The target is a DUF4265 domain-containing protein from Intrasporangium, possibly a single domain of it: MRRSVDTTVLSVSDSKSMVQVRFHLVPDAQARTSVESEGLWASDLGDGTFRLANVPWFVTGVAFDDIVEAETGADGRLWVTRVRQWSGRNVVRVSLNVQGDPDAVVEHVGTEFTNLGVDAEGMGPPSWMLALDIPAEADLGAIKSLLRAGAEAGRWTFEEACVGARWDDL

The starting design is a 72-residue minibinder: MKKFFLKIRFKNPDNPFDDTYYIFGISPRPIPIEPSDVKYIKIKDEDGKEKEVSDDNKDDLEDLLDKYFIFL

The two are predicted to dock like this:
């Protein structure tokens, strides 16, 4: 059961402060994604903007804690229209080359990144992916070096889904 | 702050995205997870201690979700 803040007669409003905002996904040339949209949890800031509370798994160009603008579509869903303010966090998605026990591999990889101060969300089967939520103040050089070393060793491939200039210059 | 690893198994295994969900963190996450959707959670803390809580023990499941997930 989700925890909701127990408040007065307005308890429904408080328990609904977290909403889903949706992003249209463009099918890639390889038809690698059959998902037409991605929903992310967000805090409603009250002015038509929302602060993202998930790390994206599919959409690019957005990060955890970004502020986005969204509008209610004809379907009643909130559709993101633009990123208003980048949080400064980077997002890298890691597609794991799993050999052996998937839980042990995912745990090991996830631990390597959390040791560098990185949060992550993951999914699998049939393939295993970790979406890395990289704080702006993290040691980006160390994280980028780990990503490259793992890719060179055949442990994973990775996608720089939302990265800034400091990341690019490394 | 303690690092953690969570593995969450959802009750609807026919949905490929509900089978297994992994979270690695150093702080609680602002993601609402409905306890009634959860089959079990495995947690491994910084000391390597493992615990599994299933929907057979709803109070422990709810306490675990409250500890690692928050509403803002």
């Amino acid at each position: 059961m989700r925890r909701s803040v127990d408040t007065t007669v307005l308890s429904v409003s408080d328990s609904k402060s977290m909403v889903q905002v949706r992003f249209h996904l463009v099918p890639d040339a390889q038809a690698r994604t059959s998902v037409e949209s991605e929903g992310l949890w967000a805090s409603d800031l009250g002015d038509g903007t929302f602060r993202l509370a998930n790390v994206p798994w599919f959409v690019t160009g957005v990060a955890f804690d970004d502020i986005v603008e969204a509008e209610t579509g004809a379907d009643g869903r909130l559709w993101v229209t633009r990123v208003r303010q980048w949080s400064g966090r980077n997002v890298v998605r890691v597609s794991l080359n799993v050999q052996g026990d998937p839980d042990a591999v995912v745990e090991h990889v996830g631990t390597e990144f959390t040791n560098l101060g990185v949060d992550a969300e993951g999914m699998g089967p049939p393939s295993w992916m970790l979406a890395l939520d990289i704080p702006a103040e993290a040691d980006l050089g160390a994280i980028k070096s780990l990503l490259r070393a793992g890719a060179e060793a055949g442990r994973w491939t990775f996608e720089e889904a939302c990265v800034g200039a400091r990341w690019d210059d490394l | 702050m303690k690092k953690f690893f969570l593995k969450i198994r959802f009750k609807n295994p026919d949905n490929p995205f509900d089978d297994t969900y992994y979270i690695f963190g150093i702080s609680p996450r602002p993601i609402p997870i409905e306890p009634s959707d959860v089959k079990y959670i495995k947690i491994k803390d910084e000391d390597g201690k493992e615990k599994e809580v299933s929907d057979d023990n709803k109070d422990d499941l709810e306490d675990l979700l409250d500890k690692y997930f928050i509403f803002l």

The site on the target combines a helical face (D103, V106, E107, G110, T114) with a strand running from D119 to G124. Target W128 and L130 also contribute, as do M18, W41, A53, N54, W57 and P125. At the start, the binder's second strand pairs with the target strand through backbone hydrogen bonds, its first strand faces the helix, and its loops reach the surrounding surface. All structures and binding outcomes here are computational estimates, and none has been measured. Every replacement is made on the binder, and each design is compared with the working design, the best one up to that point.

Y22→K on the binder: predicted binding is down against the starting design. In the second strand, Y22 hydrogen-bonds to target D103, rests against V106, G122, M123 and W128, and pairs its backbone with G122. Lysine makes only a backbone bond to target G124, and the binder shifts, breaking the pairing of its F24 with target A120. A flexible, charged chain is probably a poor substitute for a ring on this largely nonpolar patch. Y22 stays.

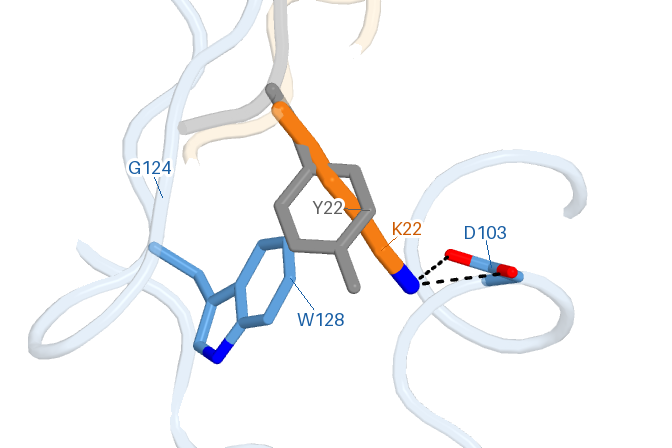
Y22→K near target D103, G124 and W128, with the old binder overlaid on the new pose, the old side chain gray, the new one orange and target residues blue. Here and below, any dashes link polar atoms that lie close in one sampled model; a bond that most other predictions lack is treated as absent in the text.

With F17→W + F24→N, modelled binding drops sharply. Binder F17, in a loop, contacts target F58 and M123, while second-strand F24 lies among target V106, E107, G110, T114, A120 and L130. The variant cannot be placed reliably, so its contacts are unknown. Exchanging the well-enclosed F24 ring for a small polar amide is a plausible cause, although the design does not separate the two replacements. Neither is kept.

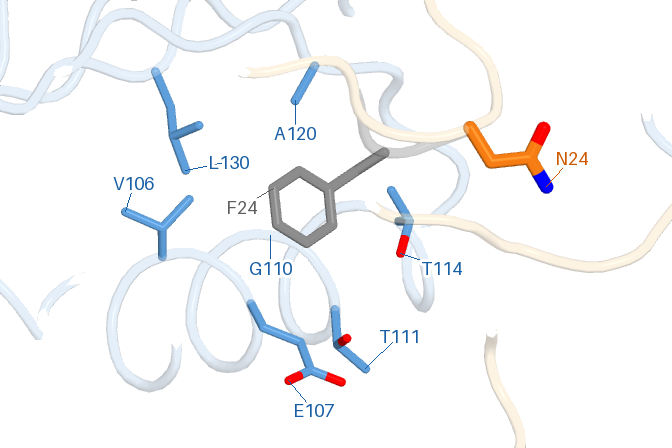
F24→N among target V106, E107, G110, T114, A120 and L130.

Where P32→K is made, predicted affinity slips. This loop proline sits against target M18 and W41. Lysine still meets W41 and adds a backbone hydrogen bond to it, but leaves M18, and the pose moves. The compact, rigid proline may suit these nonpolar side chains better, and it is retained.

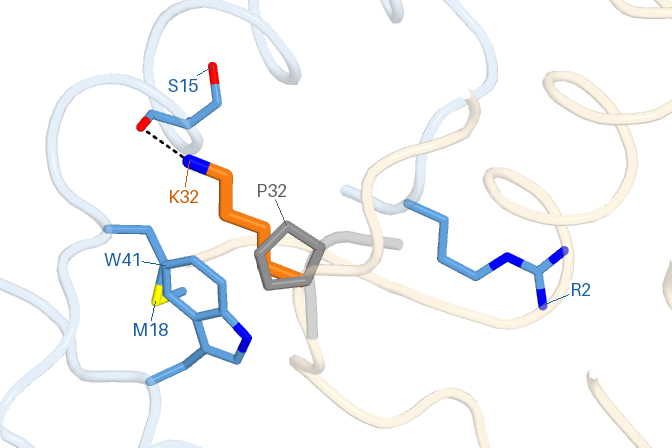
P32→K with target R2, S15, M18 and W41.

Consider Y21→L, which is predicted to help binding. In the second strand, Y21 touches target W57 and E121 and hydrogen-bonds to the latter. Leucine keeps only the W57 contact, and the binder settles differently. The hydrogen bond thus appears dispensable, and a smaller aliphatic group may fit the tryptophan more comfortably. This becomes the working design.

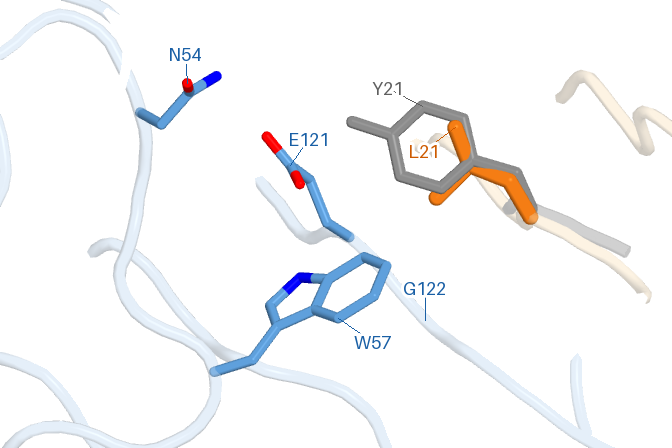
Y21→L with target N54, W57, E121 and G122.

The model suggests that R29→K hinders recognition of the target. Binder R29, in a loop, forms salt bridges with target D119 and D133 and leans on F64, though it also lies near the like charge of target R89. Lysine preserves the salt bridges and escapes R89, but loses F64 as the pose shifts. In this setting, arginine's broad, flat end may offer packing that charge alone does not replace. The working design is unchanged.

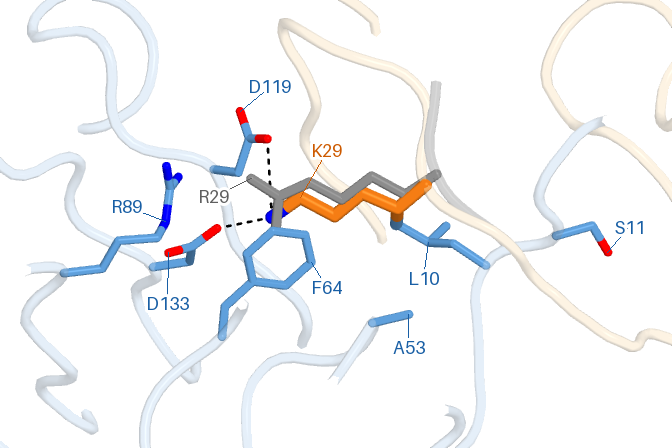
R29→K with target F64, R89, D119 and D133.

Y22→N on the binder: computed binding is far below that of the working design. Asparagine maintains the backbone pairing with target G122, but gives up tyrosine's hydrogen bonds to D103 and W128 and its packing against V106, G122, M123 and W128. Binder F24 also parts from target T114. Together with the lysine result, this implies that strand pairing is not enough without the tyrosine side chain. The replacement is discarded.

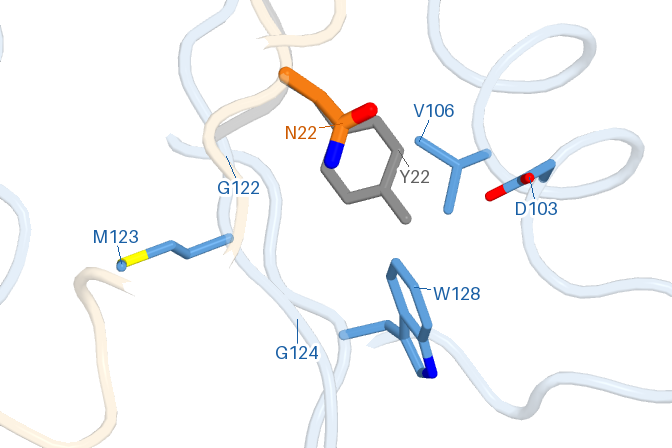
Y22→N with target D103, V106, G122, M123 and W128.

With S27→Q, modelled binding holds about steady. The loop serine only grazes target D119, and glutamine finds no lasting partner, as might be expected at the edge of an interface. Binder R29 gains a salt bridge to target E121 without evident benefit. The replacement is not carried forward.

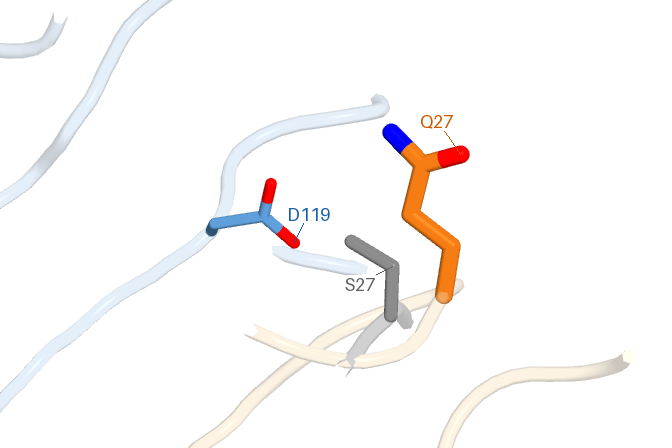
S27→Q beside target D119.

Where D19→L + I26→M is introduced, expected affinity falls. Both positions lie in loops. Residue 19 moves from target P125 to M123, while methionine loses the contact with target G117 and the backbone hydrogen bond to D119 that I26 makes. In the shifted pose, binder T20 pairs with target G124 and binder Y22 presses on target D103, but binder F17 leaves target F58 and M123. The losses seem to outweigh the gains, though neither replacement can be singled out, and both are dropped.

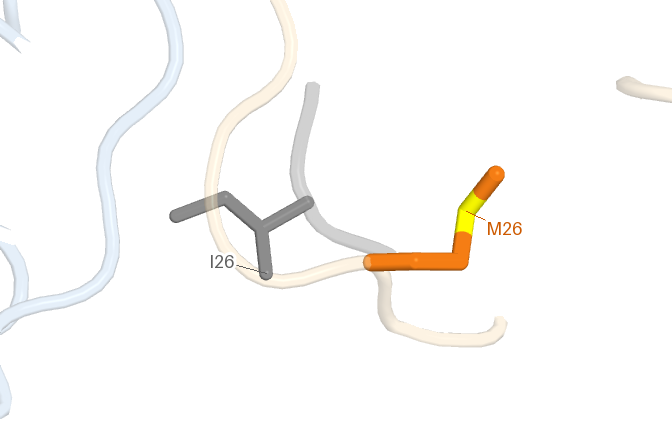
I26→M, with the old binder overlaid on the new pose and no target residue near enough to draw.

Consider I26→T + S27→A, which improves predicted binding. Threonine only brushes target D119, giving up isoleucine's backbone bond there and its contact with G117, and alanine makes no stable contact. Binder R29 gains a salt bridge to target E121, while losing the one to D133 and its packing against F64 and D119. These contacts do not explain the improvement. The pair enters the working design, joining L21.

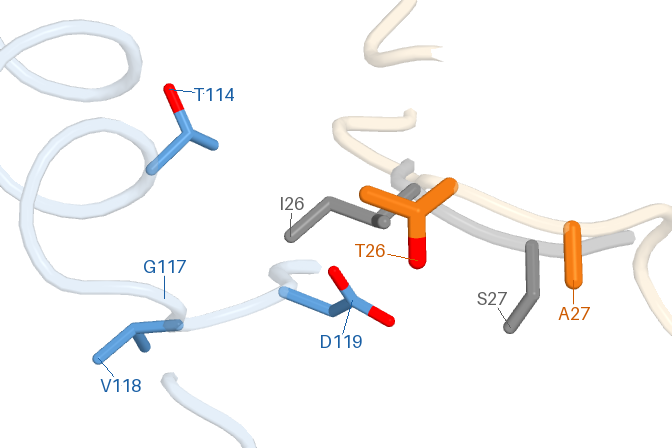
I26→T + S27→A with target T114, G117, V118 and D119.

The model suggests that L21→G + P35→W severely hinders recognition. Glycine loses leucine's contact with target W57 and only skims G124 and P125, whereas loop position 35 has no steady partner before or after. The binder slides, so that its Y22 pairs with target G124 instead of G122 and leaves V106, and binder I23 moves onto target W57. Glycine removes a nonpolar side chain and tends to destabilize strands, which makes it the likelier cause, though it is not tested alone. Both replacements are set aside.

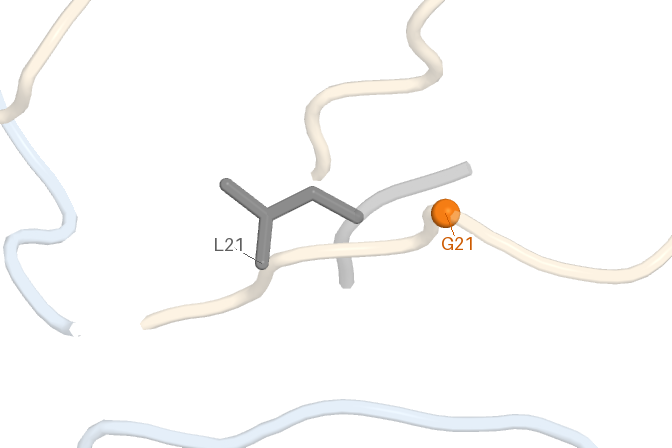
L21→G, with the old binder superposed on the new pose and no target residue within drawing range.

K7→D on the binder: predicted binding is down steeply. From the first strand, K7 lies against target D103 and forms a salt bridge with it. The aspartate variant has no dependable placement on the target. Reversing the charge presumably turns attraction into repulsion at a helix that carries both D103 and E107. K7 stays.

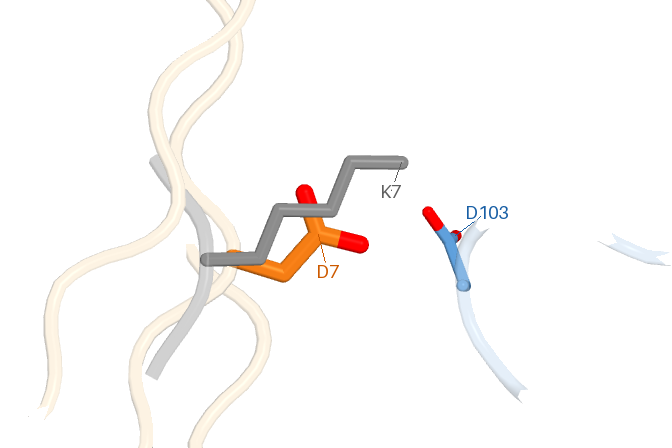
K7→D near target D103, with the variant overlaid on the earlier design's pose.

With P16→F + R29→K, modelled binding rises. Loop residue P16 has only a glancing contact with target P125, and phenylalanine has no persistent one. K29 keeps the salt bridge to target D119 but not the one to E121. As the pose shifts, binder R9 bridges to target D103, binder F17 trades target V35 for P125, and binder K3 moves its hydrogen bond from target N115 to the T114 backbone. R29→K alone is unfavorable in the earlier background, so the gain may come from F16, or lysine may cost less now that residue 29 has already left target F64. Both replacements join the working design.

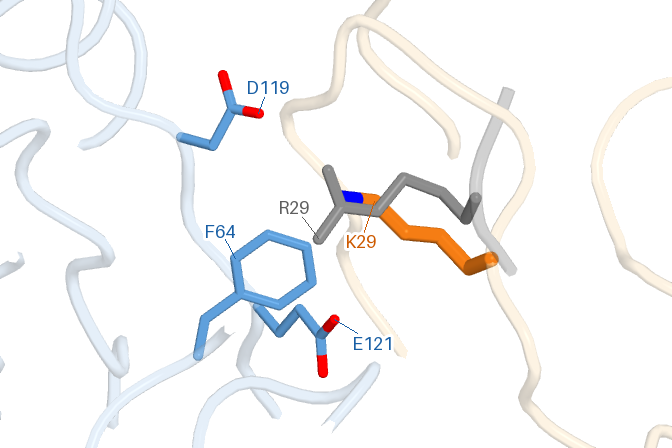
R29→K with target F64, D119 and E121.

Where E34→N is made, predicted affinity is essentially preserved. Neither side chain at this loop position engages the target steadily, so the charge seems to matter little. Binder F17 loses its contact with target P125 at no clear cost. The working design keeps E34.

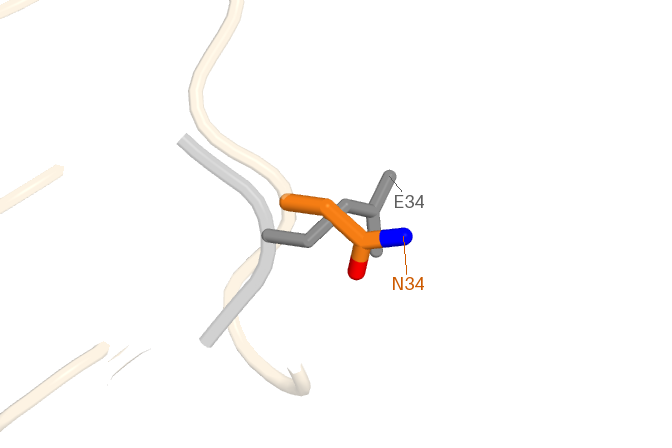
E34→N, with no target residue close enough to show.

Consider L72→P, which leaves computed binding about the same. The binder's terminal leucine rests on target W41, and proline does not. Binder F71 takes up contact with that tryptophan, possibly compensating with another nonpolar side chain. L72 is retained.

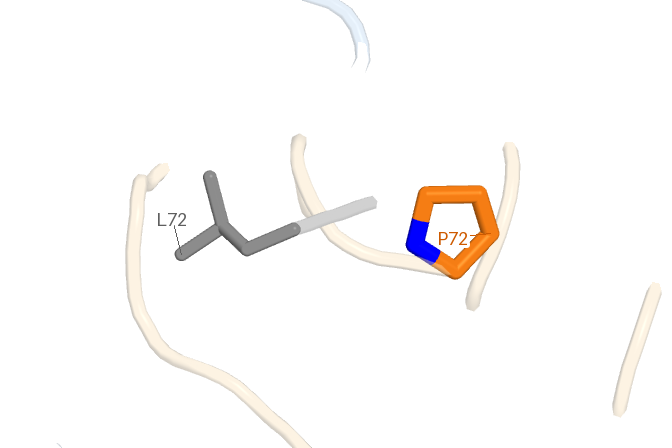
L72→P, with the old binder overlaid on the new pose and no target residue near enough to appear.

The model suggests that R9→S + L21→I greatly weakens recognition. Serine in the first strand cannot form arginine's salt bridge with target D103, while isoleucine still meets target W57. The pose changes: binder Y22 no longer presses on target D103, binder T26 loses a hydrogen bond to target D119, and binder F17 moves from target P125 to F58. The missing charge may be responsible, or isoleucine's branching close to the backbone may alter the fit. Neither replacement is adopted.

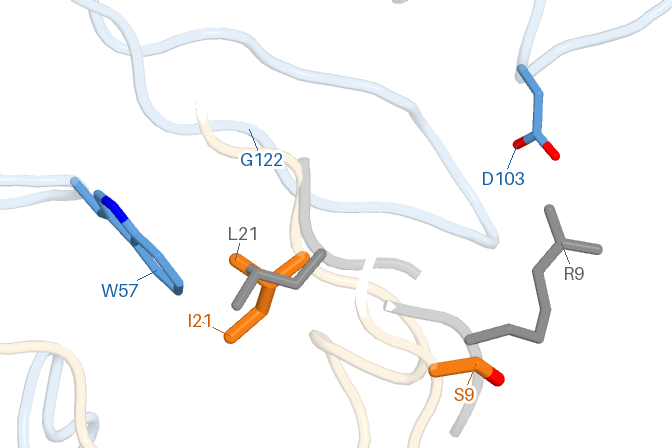
R9→S + L21→I with target W57, D103 and G122.

K7→R + I23→P on the binder: predicted binding is far down. Beforehand, K7 bridges to target D103 and second-strand I23 lies against target E121. Afterwards, no trustworthy pose emerges. Arginine conserves the charge, whereas proline lacks a backbone amide hydrogen and would probably distort the strand between binder Y22 and F24. Proline is therefore the stronger suspect, although an effect of arginine is not excluded. Both are discarded.

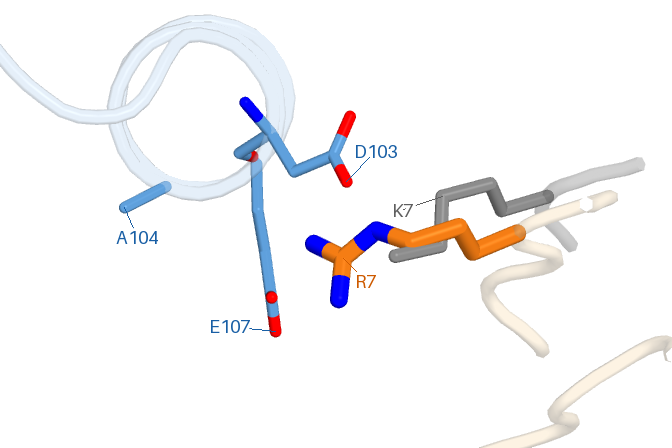
K7→R near target D103, A104 and E107, with the variant placed on the earlier design's pose.

With I23→L + G25→I, modelled binding drops markedly. Contacts at these second-strand positions hardly change, with residue 23 still against target E121 and residue 25 still just reaching D119. Binder P30 loses its backbone hydrogen bond to target N54, and binder K3 gains contact with target T114. Such small differences do not account for the size of the loss, though glycine may allow a backbone shape that isoleucine resists. I23 and G25 remain.

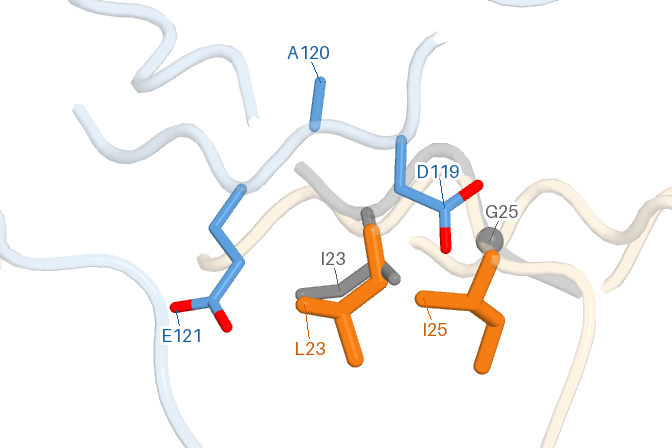
I23→L + G25→I along target D119, A120 and E121.

Where F5→R + K44→F is introduced, predicted affinity falls a long way. Target E107 is initially flanked by binder F5 from the first strand and salt-bridged to binder K44 from the third. The new arginine takes over the salt bridge, and F44 makes no steady contact. The binder shifts, and its R9 salt bridge and Y22 packing with target D103 are lost. Supplying the charge from another position apparently does not reproduce the original arrangement, although the separate effects are unknown. The pair is rejected.

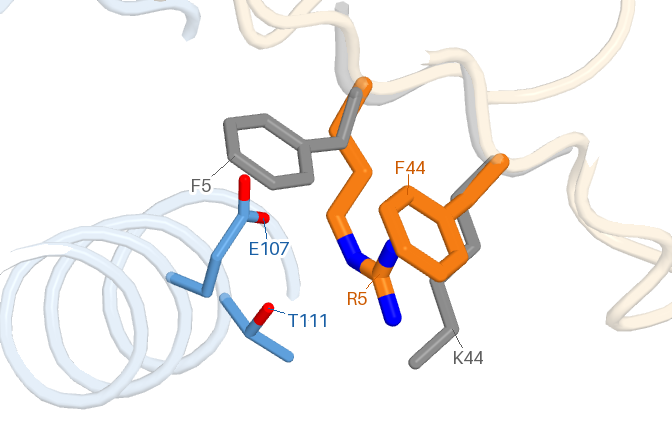
F5→R + K44→F with target E107 and T111.

The best design overall carries P16→F + Y21→L + I26→T + S27→A + R29→K. It is predicted to bind far better than the start, and its interface is modelled with confidence. Its sequence is: MKKFFLKIRFKNPDNFFDDTLYIFGTAPKPIPIEPSDVKYIKIKDEDGKEKEVSDDNKDDLEDLLDKYFIFL

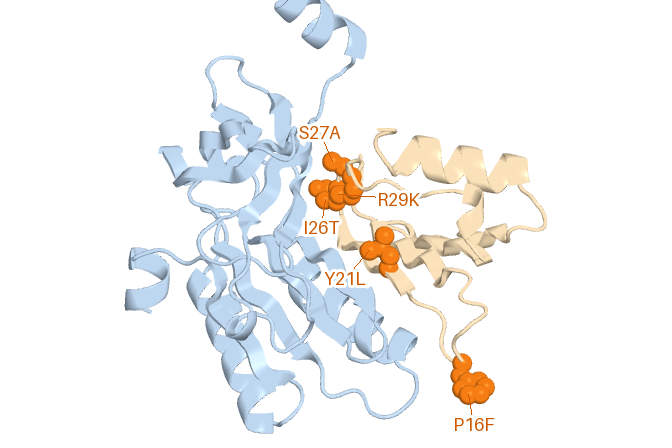
The whole final complex, with the target pale blue, the binder pale orange and side chains that differ from the start as orange spheres.

The predictions favor a binder strand that pairs with the target's, with binder T20, Y22 and F24 bonded through the backbone to target G124, G122 and A120. Position 22 does best with tyrosine, whose ring covers target V106, M123 and W128 and which also hydrogen-bonds to D103 and W128. Position 24 appears to need a large nonpolar group between the target's helix and strand, though that evidence comes from a paired replacement. At position 21, leucine is preferred to tyrosine against target W57.

Around this core, the predictions favor positive side chains opposite the target's acids: binder K7 and probably R9 at target D103, binder K44 alongside F5 at target E107, and lysine or arginine at position 29, depending on the background, at target D119. Proline is preferred to lysine at position 32 beside target W41. Binder T26 with A27, and F16 with K29, are supported only as pairs, while the replacements at 34 and 72 make little difference. The predictions argue against an acid at position 7 and against lysine or asparagine at 22. With less certainty about the individual cause, they also disfavor glycine at 21, proline at 23, a small polar residue at 24 and added bulk at 25.